# Fitting a minibinder to a charged, partly greasy helical surface

How does a small protein hold on to a surface where positive charges crowd around hydrophobic patches? Nonpolar side chains gain from being buried, while lysines and arginines resist leaving water unless they are offered a polar partner. That was the problem posed by this site on ciliary neurotrophic factor from catfish (Siluriformes).

The target sequence: MDLKEKTVALARLLHKDCTQLLELYTNRESLPSNSVSGSQLVSIPPLTSQLSPPEKICFLHAALRVCLRLLDKAITHEDALFPNTPEDEYTKQRKTVRDRLDYLVMSTERLLVGGKRCDAEAKDLVDGGTFVLKKWILQVLQDIAYWSNKTAETLQTLPALTDKKPPRTRRATRKKEARKLRK

The starting binder, a helical protein of 72 residues: SEEIERAFQELTNAVMRAVGKELKGEPVDKGDVLRYYSMLEDYKAAGYPQLAEDIEDLKTLLESVYDEIEAQ

The two are predicted to dock like this:
Amino acid sequence: MDLKEKTVALARLLHKDCTQLLELYTNRESLPSNSVSGSQLVSIPPLTSQLSPPEKICFLHAALRVCLRLLDKAITHEDALFPNTPEDEYTKQRKTVRDRLDYLVMSTERLLVGGKRCDAEAKDLVDGGTFVLKKWILQVLQDIAYWSNKTAETLQTLPALTDKKPPRTRRATRKKEARKLRK
Amino acid sequence: SEEIERAFQELTNAVMRAVGKELKGEPVDKGDVLRYYSMLEDYKAAGYPQLAEDIEDLKTLLESVYDEIEAQ
Repeated sequence: MDLKEKTVALARLLHKDCTQLLELYTNRESLPSNSVSGSQLVSIPPLTSQLSPPEKICFLHAALRVCLRLLDKAITHEDALFPNTPEDEYTKQRKTVRDRLDYLVMSTERLLVGGKRCDAEAKDLVDGGTFVLKKWILQVLQDIAYWSNKTAETLQTLPALTDKKPPRTRRATRKKEARKLRK
Repeated sequence: SEEIERAFQELTNAVMRAVGKELKGEPVDKGDVLRYYSMLEDYKAAGYPQLAEDIEDLKTLLESVYDEIEAQ
């Protein structure tokens, strides 16, 4: 089995979920639904052929982790603005996107080789009024859509990732009666 | 059509819960995995073009979950 296929499937499903969330957000906030080219907040080195497949995966993982951190920050800010708002369609979809982004981060992490750490840079929220916050939240959601799609696209261009798995045979090992009662 | 889409969304959510459990190292019911896979095959056989990409992605996720359970 090609190990990246799970991550591609997760990324494609998340991209669709995030696109729906963007529609809910822009409708609620009466913002334009403009397509953006490229990421708005999170950056990594260009994923060119000069990077090996493990390096591309490492940087994609870093970008997705930063996206998750920014989303959690956005959720905290939105909950502070609307502390007693009943759970609505937007909030349910936001939770779905958060959970599935977390799954994508975990799935991408399993593809990393040798425990490497790559860094992504982020434009964090600057202090400002409500408009600055809402614009920043829009950019967080746009970046999740961008990086989920970029993950799927990039992984689909890579050679198959076949891993050496341990032999499937596992033996249940029980402690012998060497355990003695404490008395 | 709305009923079909709602039922498919519920199946999607169930598949994603199983994926989440496996990623977190929580136990996953193999019978549920096989049942969801069978339901996705039924959707594929019924011929819903707008769902086709999602059906294949969800099947791929369940195959991965199954393989991880069996490798334990």

All structures and effects on binding here came from prediction, so they are presumably reasonable guesses, but none was measured.

At the outset, the binder's first helix lay against the target's Leu10, Tyr103 and Met106, and its third ran along the target's Ala9 and Leu13. A script chose the swaps, making each design from the best one so far, which we will call the reference.

## 1. Positions 54 and 68

As a variant of the starting reference, the design with D54S and E68W was a stronger predicted binder. Both swaps removed an acid from the binder's third helix. Asp54 had touched the target's Leu13 and formed a salt bridge with Lys16, whereas serine only grazed them. Trp68 gave up a bridge to the target's Lys165 and found no lasting partner.

Elsewhere, binder Leu23 gained a backbone hydrogen bond to target Arg110, and binder Asp57 settled against target Arg12. Those adjustments may have outweighed the losses, but neither swap could be credited alone. Both were carried forward.

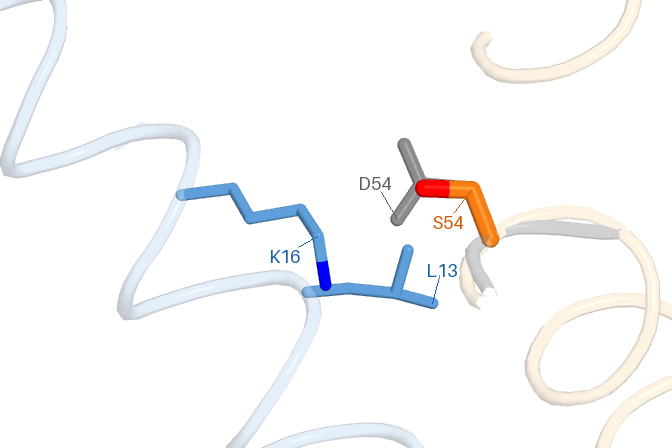
D54S near the target's Leu13 and Lys16, with the old binder laid onto the new pose, the old side chain gray, the new one orange and target residues blue. These views use one predicted model apiece and draw its polar contacts as dashes; the text goes by what most predictions agree on, which may be fewer bonds.

## 2. Position 34

In the prediction, L34F appeared neutral for binding. Leucine, on the binder's second helix, had rested against Leu181 near the target's C-terminus, and phenylalanine did the same. The larger ring apparently added nothing useful, and the reference stood.

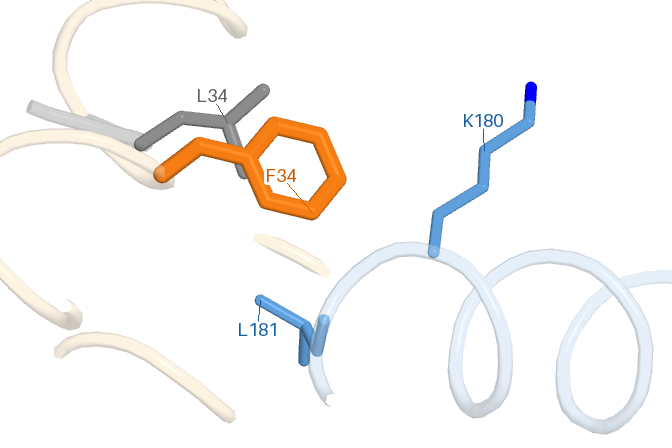
L34F with the target's Lys180 and Leu181.

## 3. Positions 9 and 60

As a result of Q9E and T60K, predicted affinity decreased. On the binder's first helix, Gln9 had brushed the target's Arg100, but glutamate made no stable contact despite its complementary charge. On the third, Thr60 had sat against the target's Glu5 and Ala9, while lysine brought a positive charge close to Arg12. Repulsion was a plausible cause, though the swaps were not separated. Neither was kept.

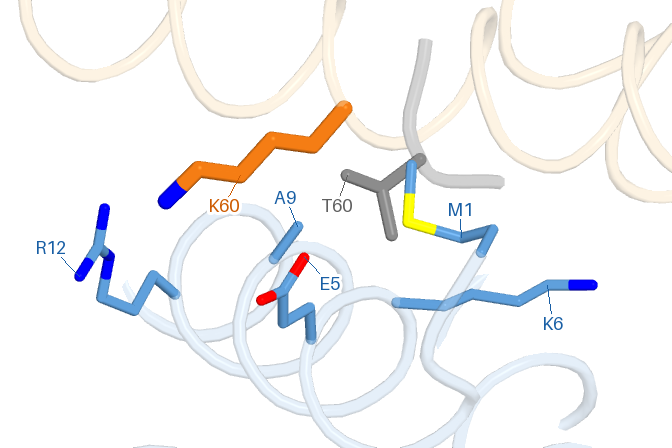
T60K with the target's Met1, Glu5, Lys6, Ala9 and Arg12.

## 4. Positions 23 and 30

Carrying L23V and K30R, the binder was expected to attach much less firmly. Leu23, on the first helix, had nestled against the target's Tyr103, Met106 and Ser107, its backbone hydrogen-bonded to Arg110. The shorter valine retained only Tyr103 and Met106. Binder position 30, on the second helix, engaged the target with neither side chain, so lost reach at 23 seemed the likelier explanation. We stayed with the reference.

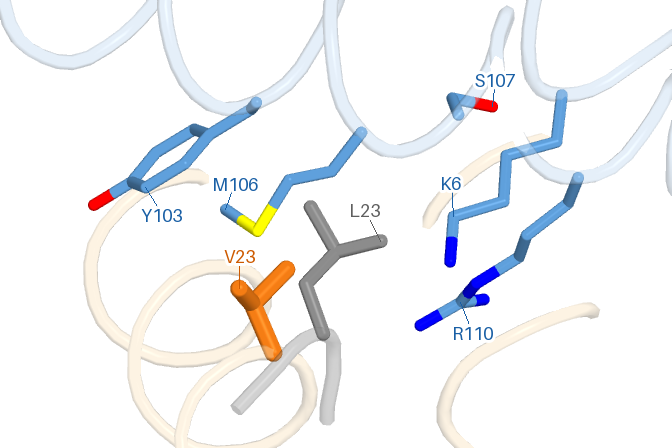
L23V with the target's Lys6, Tyr103, Met106, Ser107 and Arg110.

## 5. Position 22

Against the reference, E22F was predicted to leave a far poorer binder. Glu22, on the binder's first helix, had formed salt bridges with the target's Lys6 and Arg110. With phenylalanine there, no reliable bound arrangement emerged. This swap came alone, suggesting that a carboxylate between those positive charges helped anchor the complex. It was discarded.

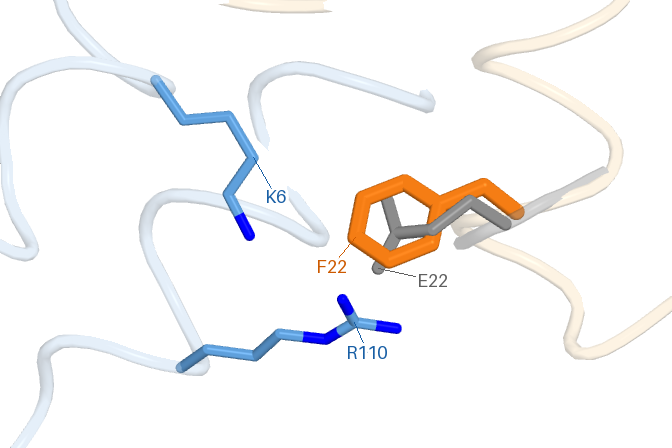
E22F with the target's Lys6 and Arg110.

## 6. Positions 62 and 68

The variant with L62I and W68E was a stronger modelled binder than the reference. The second swap restored the original glutamate. Neither of these third-helix positions held a steady target contact before or after, so the gains lay elsewhere. Binder Glu22 added a backbone hydrogen bond to target Arg110, binder Leu23 packed against that arginine, and binder Ser54 hydrogen-bonded to target Lys16.

The helices may have seated better, though we could not tell which swap was responsible. This became the reference, carrying D54S and L62I.

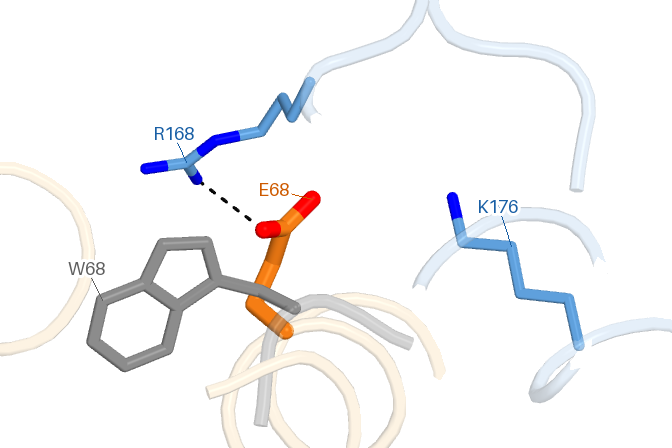
W68E with the target's Arg168 and Lys176.

## 7. Positions 22 and 58

By the calculation, E22H with L58F appeared to compromise binding severely. Histidine, usually uncharged, kept none of binder Glu22's links to the target's Lys6 and Arg110. On the third helix, Phe58 touched the target's Leu13 just as leucine had.

Binder Glu68 picked up a salt bridge to target Lys6, but the first helix loosened: Asn13, Met16 and Leu23 let go of the target's Arg100, Leu10 and Lys6, respectively. That fitted a need for the acid at 22, without clearing L58F. Both swaps were dropped.

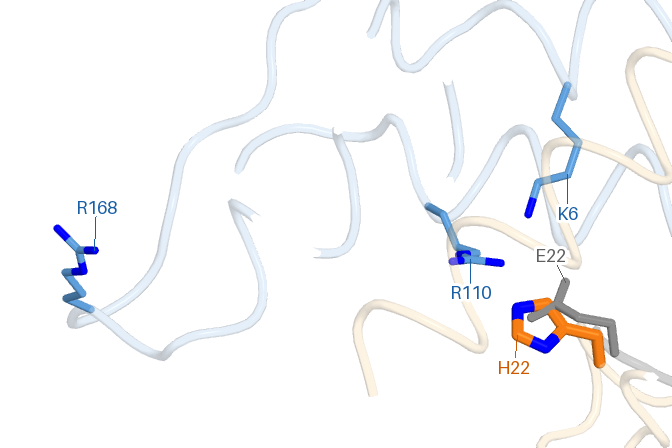
E22H with the target's Lys6, Arg110 and Arg168.

## 8. Positions 9 and 57

With Q9R and D57E, computed affinity fell sharply. Binder Arg9 lost glutamine's faint contact with the target's Arg100. On the third helix, Glu57 preserved aspartate's packing against the target's Ala9, Arg12 and Leu13, along with its salt bridge to Arg12.

However, binder Glu53, a turn away, lost its packing and salt bridge with that same arginine. Perhaps the longer acid displaced its neighbour, or perhaps Arg9 was unwelcome on so positive a surface. The reference was unchanged.

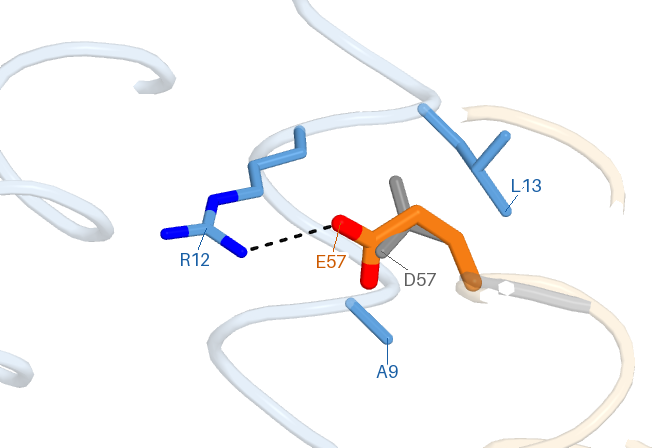
D57E with the target's Ala9, Arg12 and Leu13, the old binder laid onto the new pose.

## 9. Position 22

Bearing E22W, the binder was predicted to hold the target far less firmly. Tryptophan leaned on the target's Lys6 but replaced none of glutamate's polar bonds to Lys6 and Arg110. The binder shifted, and its Leu23 came away from the target's Lys6, Ser107 and Arg110. As with phenylalanine and histidine, a ring seemed unable to stand in for a negative charge, so Glu22 stayed.

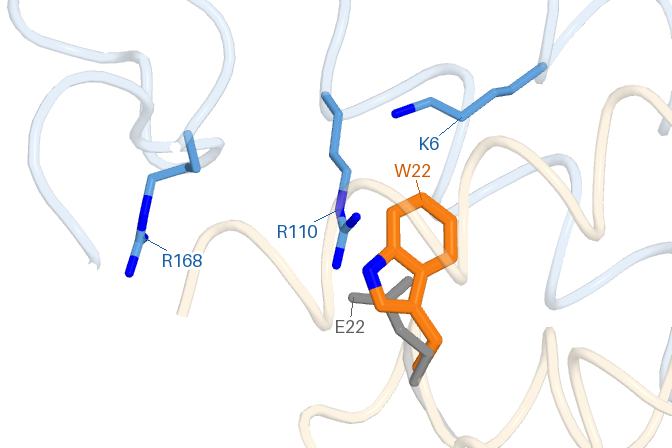
E22W with the target's Lys6, Arg110 and Arg168.

## 10. Positions 20 and 70

Relative to the reference, G20T and E70N were predicted to make a much poorer binder. No dependable pose was found, so we could reason only from the old contacts. Gly20, on the binder's first helix, had just brushed the target's Tyr103, while Glu70, at the end of the third, had no regular partner. A threonine side chain might have crowded the tyrosine, but this pair could not establish that. Neither swap was retained.

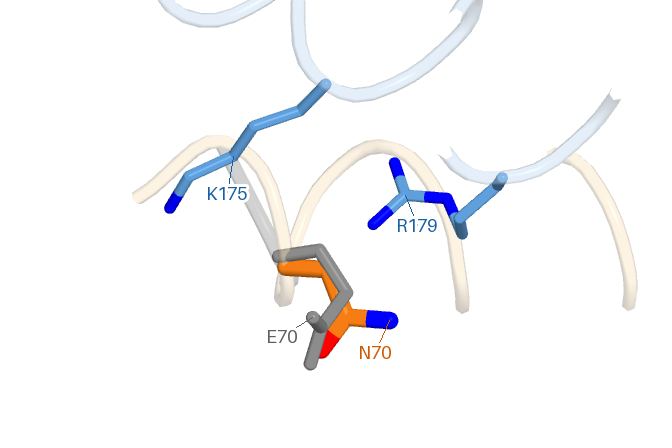
E70N with the target's Lys175 and Arg179, the variant laid onto the earlier design's pose.

## 11. Positions 57 and 60

As a variant of the reference, the design with D57Y and T60Y was a weaker predicted binder. Binder Tyr57 still covered the target's Ala9, Arg12 and Leu13 but could not form aspartate's salt bridge. Tyr60 only skimmed the target's Met1, Glu5 and Ala9, where threonine had packed.

The pose moved, separating binder Glu53 from target Arg12 and breaking binder Ser54's hydrogen bond to target Lys16. The added bulk apparently did not repay the lost polar contacts, and the design was set aside.

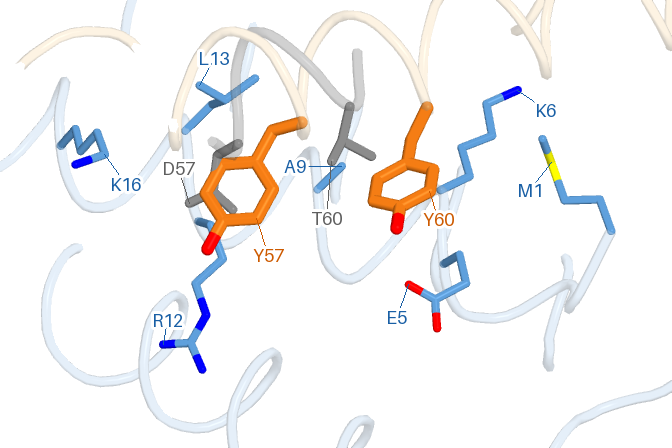
D57Y and T60Y with the target's Met1, Glu5, Lys6, Ala9, Arg12, Leu13 and Lys16.

## 12. Positions 23 and 54

In the model, L23D with S54I appeared to damage binding badly. The complex had no trustworthy pose. Binder Leu23 had been surrounded by the target's Lys6, Tyr103, Met106, Ser107 and Arg110, and despite the nearby positive charges, burying aspartate there would probably be costly. Isoleucine at 54, meanwhile, lacked serine's hydroxyl for bonding to the target's Lys16. Either could have contributed, and both were rejected.

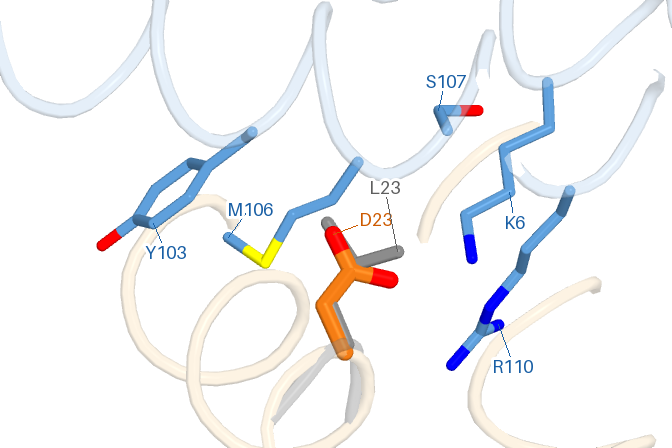
L23D with the target's Lys6, Tyr103, Met106, Ser107 and Arg110, the variant laid onto the earlier design's pose.

## 13. Positions 23 and 68

Following L23F and E68K, predicted affinity dropped steeply. Binder Phe23 kept leucine's packing partners and also reached the target's Leu10. Yet binder Met16 lost Leu10, and the backbone hydrogen bonds from binder positions 22 and 23 to target Arg110 disappeared. Lys68, replacing an unengaged glutamate, placed a like charge near that arginine. Crowding, repulsion or both could account for the result, and the reference remained.

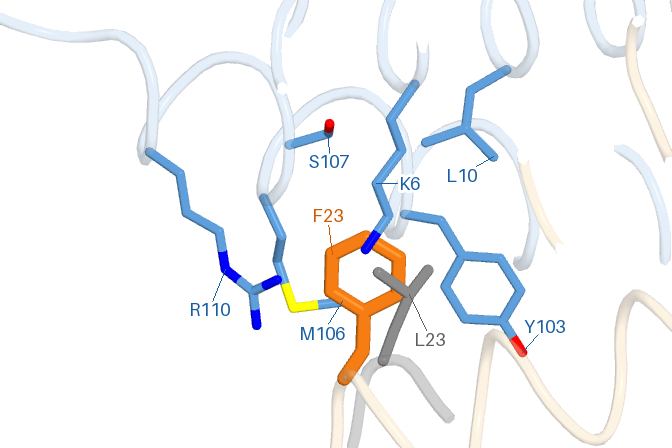
L23F with the target's Lys6, Leu10, Tyr103, Met106, Ser107 and Arg110.

## 14. Position 20

Carrying G20I alone, the binder was expected to attach far more loosely. Where its glycine had lightly touched the target's Tyr103, isoleucine left no convincing pose. Together with the threonine result, this suggested that the first helix passed too close to the tyrosine to admit a branched side chain. Gly20 was kept.

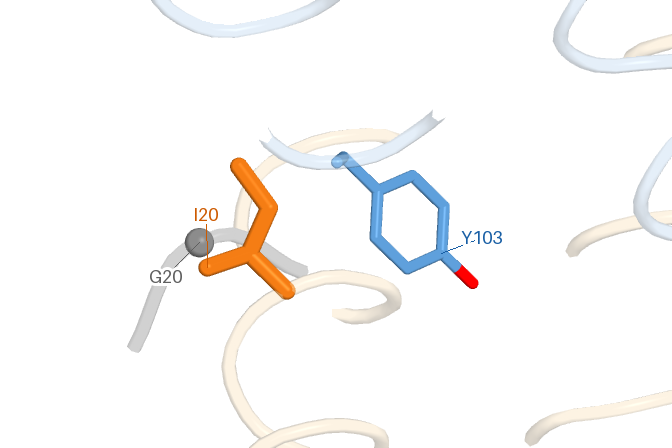
G20I with the target's Tyr103.

## 15. Position 34

Against the reference, L34E was predicted to yield a better binder. By now, Leu34 on the binder's second helix had no persistent target contact, and glutamate made none either, so the contacts did not explain the gain. Extra negative charge may have suited a positive target at longer range, which would also fit the neutral result with uncharged phenylalanine. This design became the reference.

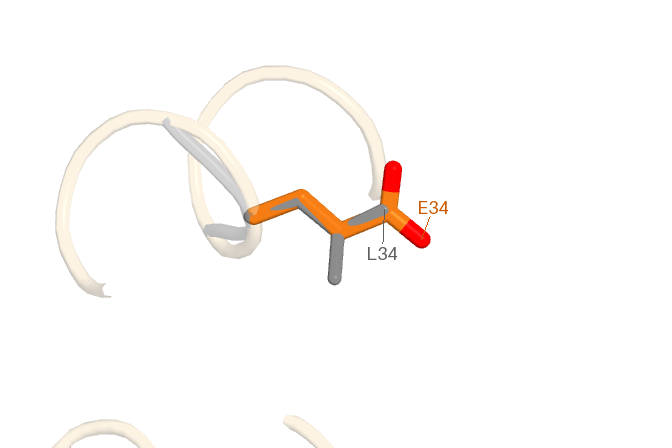
L34E, with the old binder laid onto the new pose and no target residue close enough to draw.

## 16. Positions 16 and 23

The variant with M16A and L23M was a much weaker computed binder than the reference. On the first helix, Met16 had spanned the target's Leu10, Arg100 and Tyr103, whereas alanine reached only Arg100. Met23 kept most of leucine's packing but lost hold of the target's Arg110.

Binder Glu22 also lost its bridge to that arginine, and binder Asp57 and Leu58 left the target's Leu13. Thinner hydrophobic packing may have loosened both helices, although the blame could not be divided between the swaps. Neither was adopted.

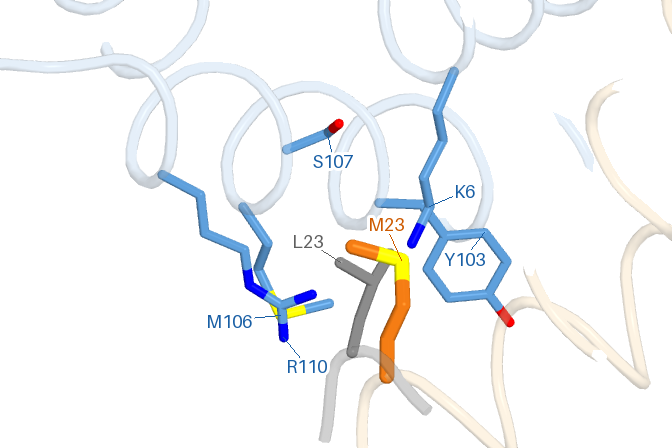
L23M with the target's Lys6, Tyr103, Met106, Ser107 and Arg110.

## What this target wants from a binder

The best design overall was the fifteenth, which differed from the start by L34E, D54S and L62I. It was predicted to bind far better than the starting design, with a confidently modelled interface.

Its sequence: SEEIERAFQELTNAVMRAVGKELKGEPVDKGDVERYYSMLEDYKAAGYPQLAESIEDLKTLIESVYDEIEAQ

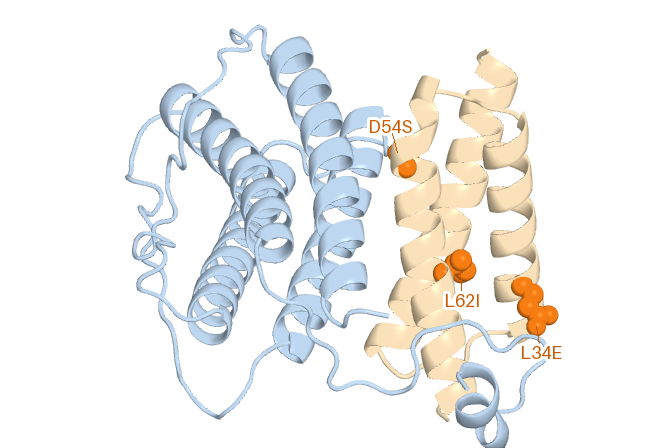
The whole final complex, with the target pale blue, the binder pale orange and side chains that differ from the start as orange spheres.

None of the retained swaps sat among the main contacts of that complex. The improvements came around an interface that was largely present from the beginning.

On the binder's first helix, the predictions favored an acid at 22, bridging the target's Lys6 and Arg110, and glycine at 20, beside Tyr103. Single swaps supported both. They also favored hydrophobic Met16 across the target's Leu10, Arg100 and Tyr103, and Leu23 against Tyr103, Met106 and their neighbours, though these positions were changed only in pairs. Binder Asn13 added a hydrogen bond to target Arg100, and binder Lys24 rested on target Met106.

On the third helix, the favored design paired Glu53 with the target's Arg12 and Lys16, Asp57 with Arg12, and Glu68 once more with Lys165. Binder Leu58 and Leu61 covered the target's Ala9, Leu10 and Leu13 between them, while the small Thr60 and Ser64 fitted along its N-terminal stretch.

The predictions argued against rings at binder position 22, branched side chains at 20 and, less cleanly, any of the tested replacements for Leu23 or added positive charge near the target's arginines. They favored closely fitted hydrophobic side chains bordered by well-placed acids.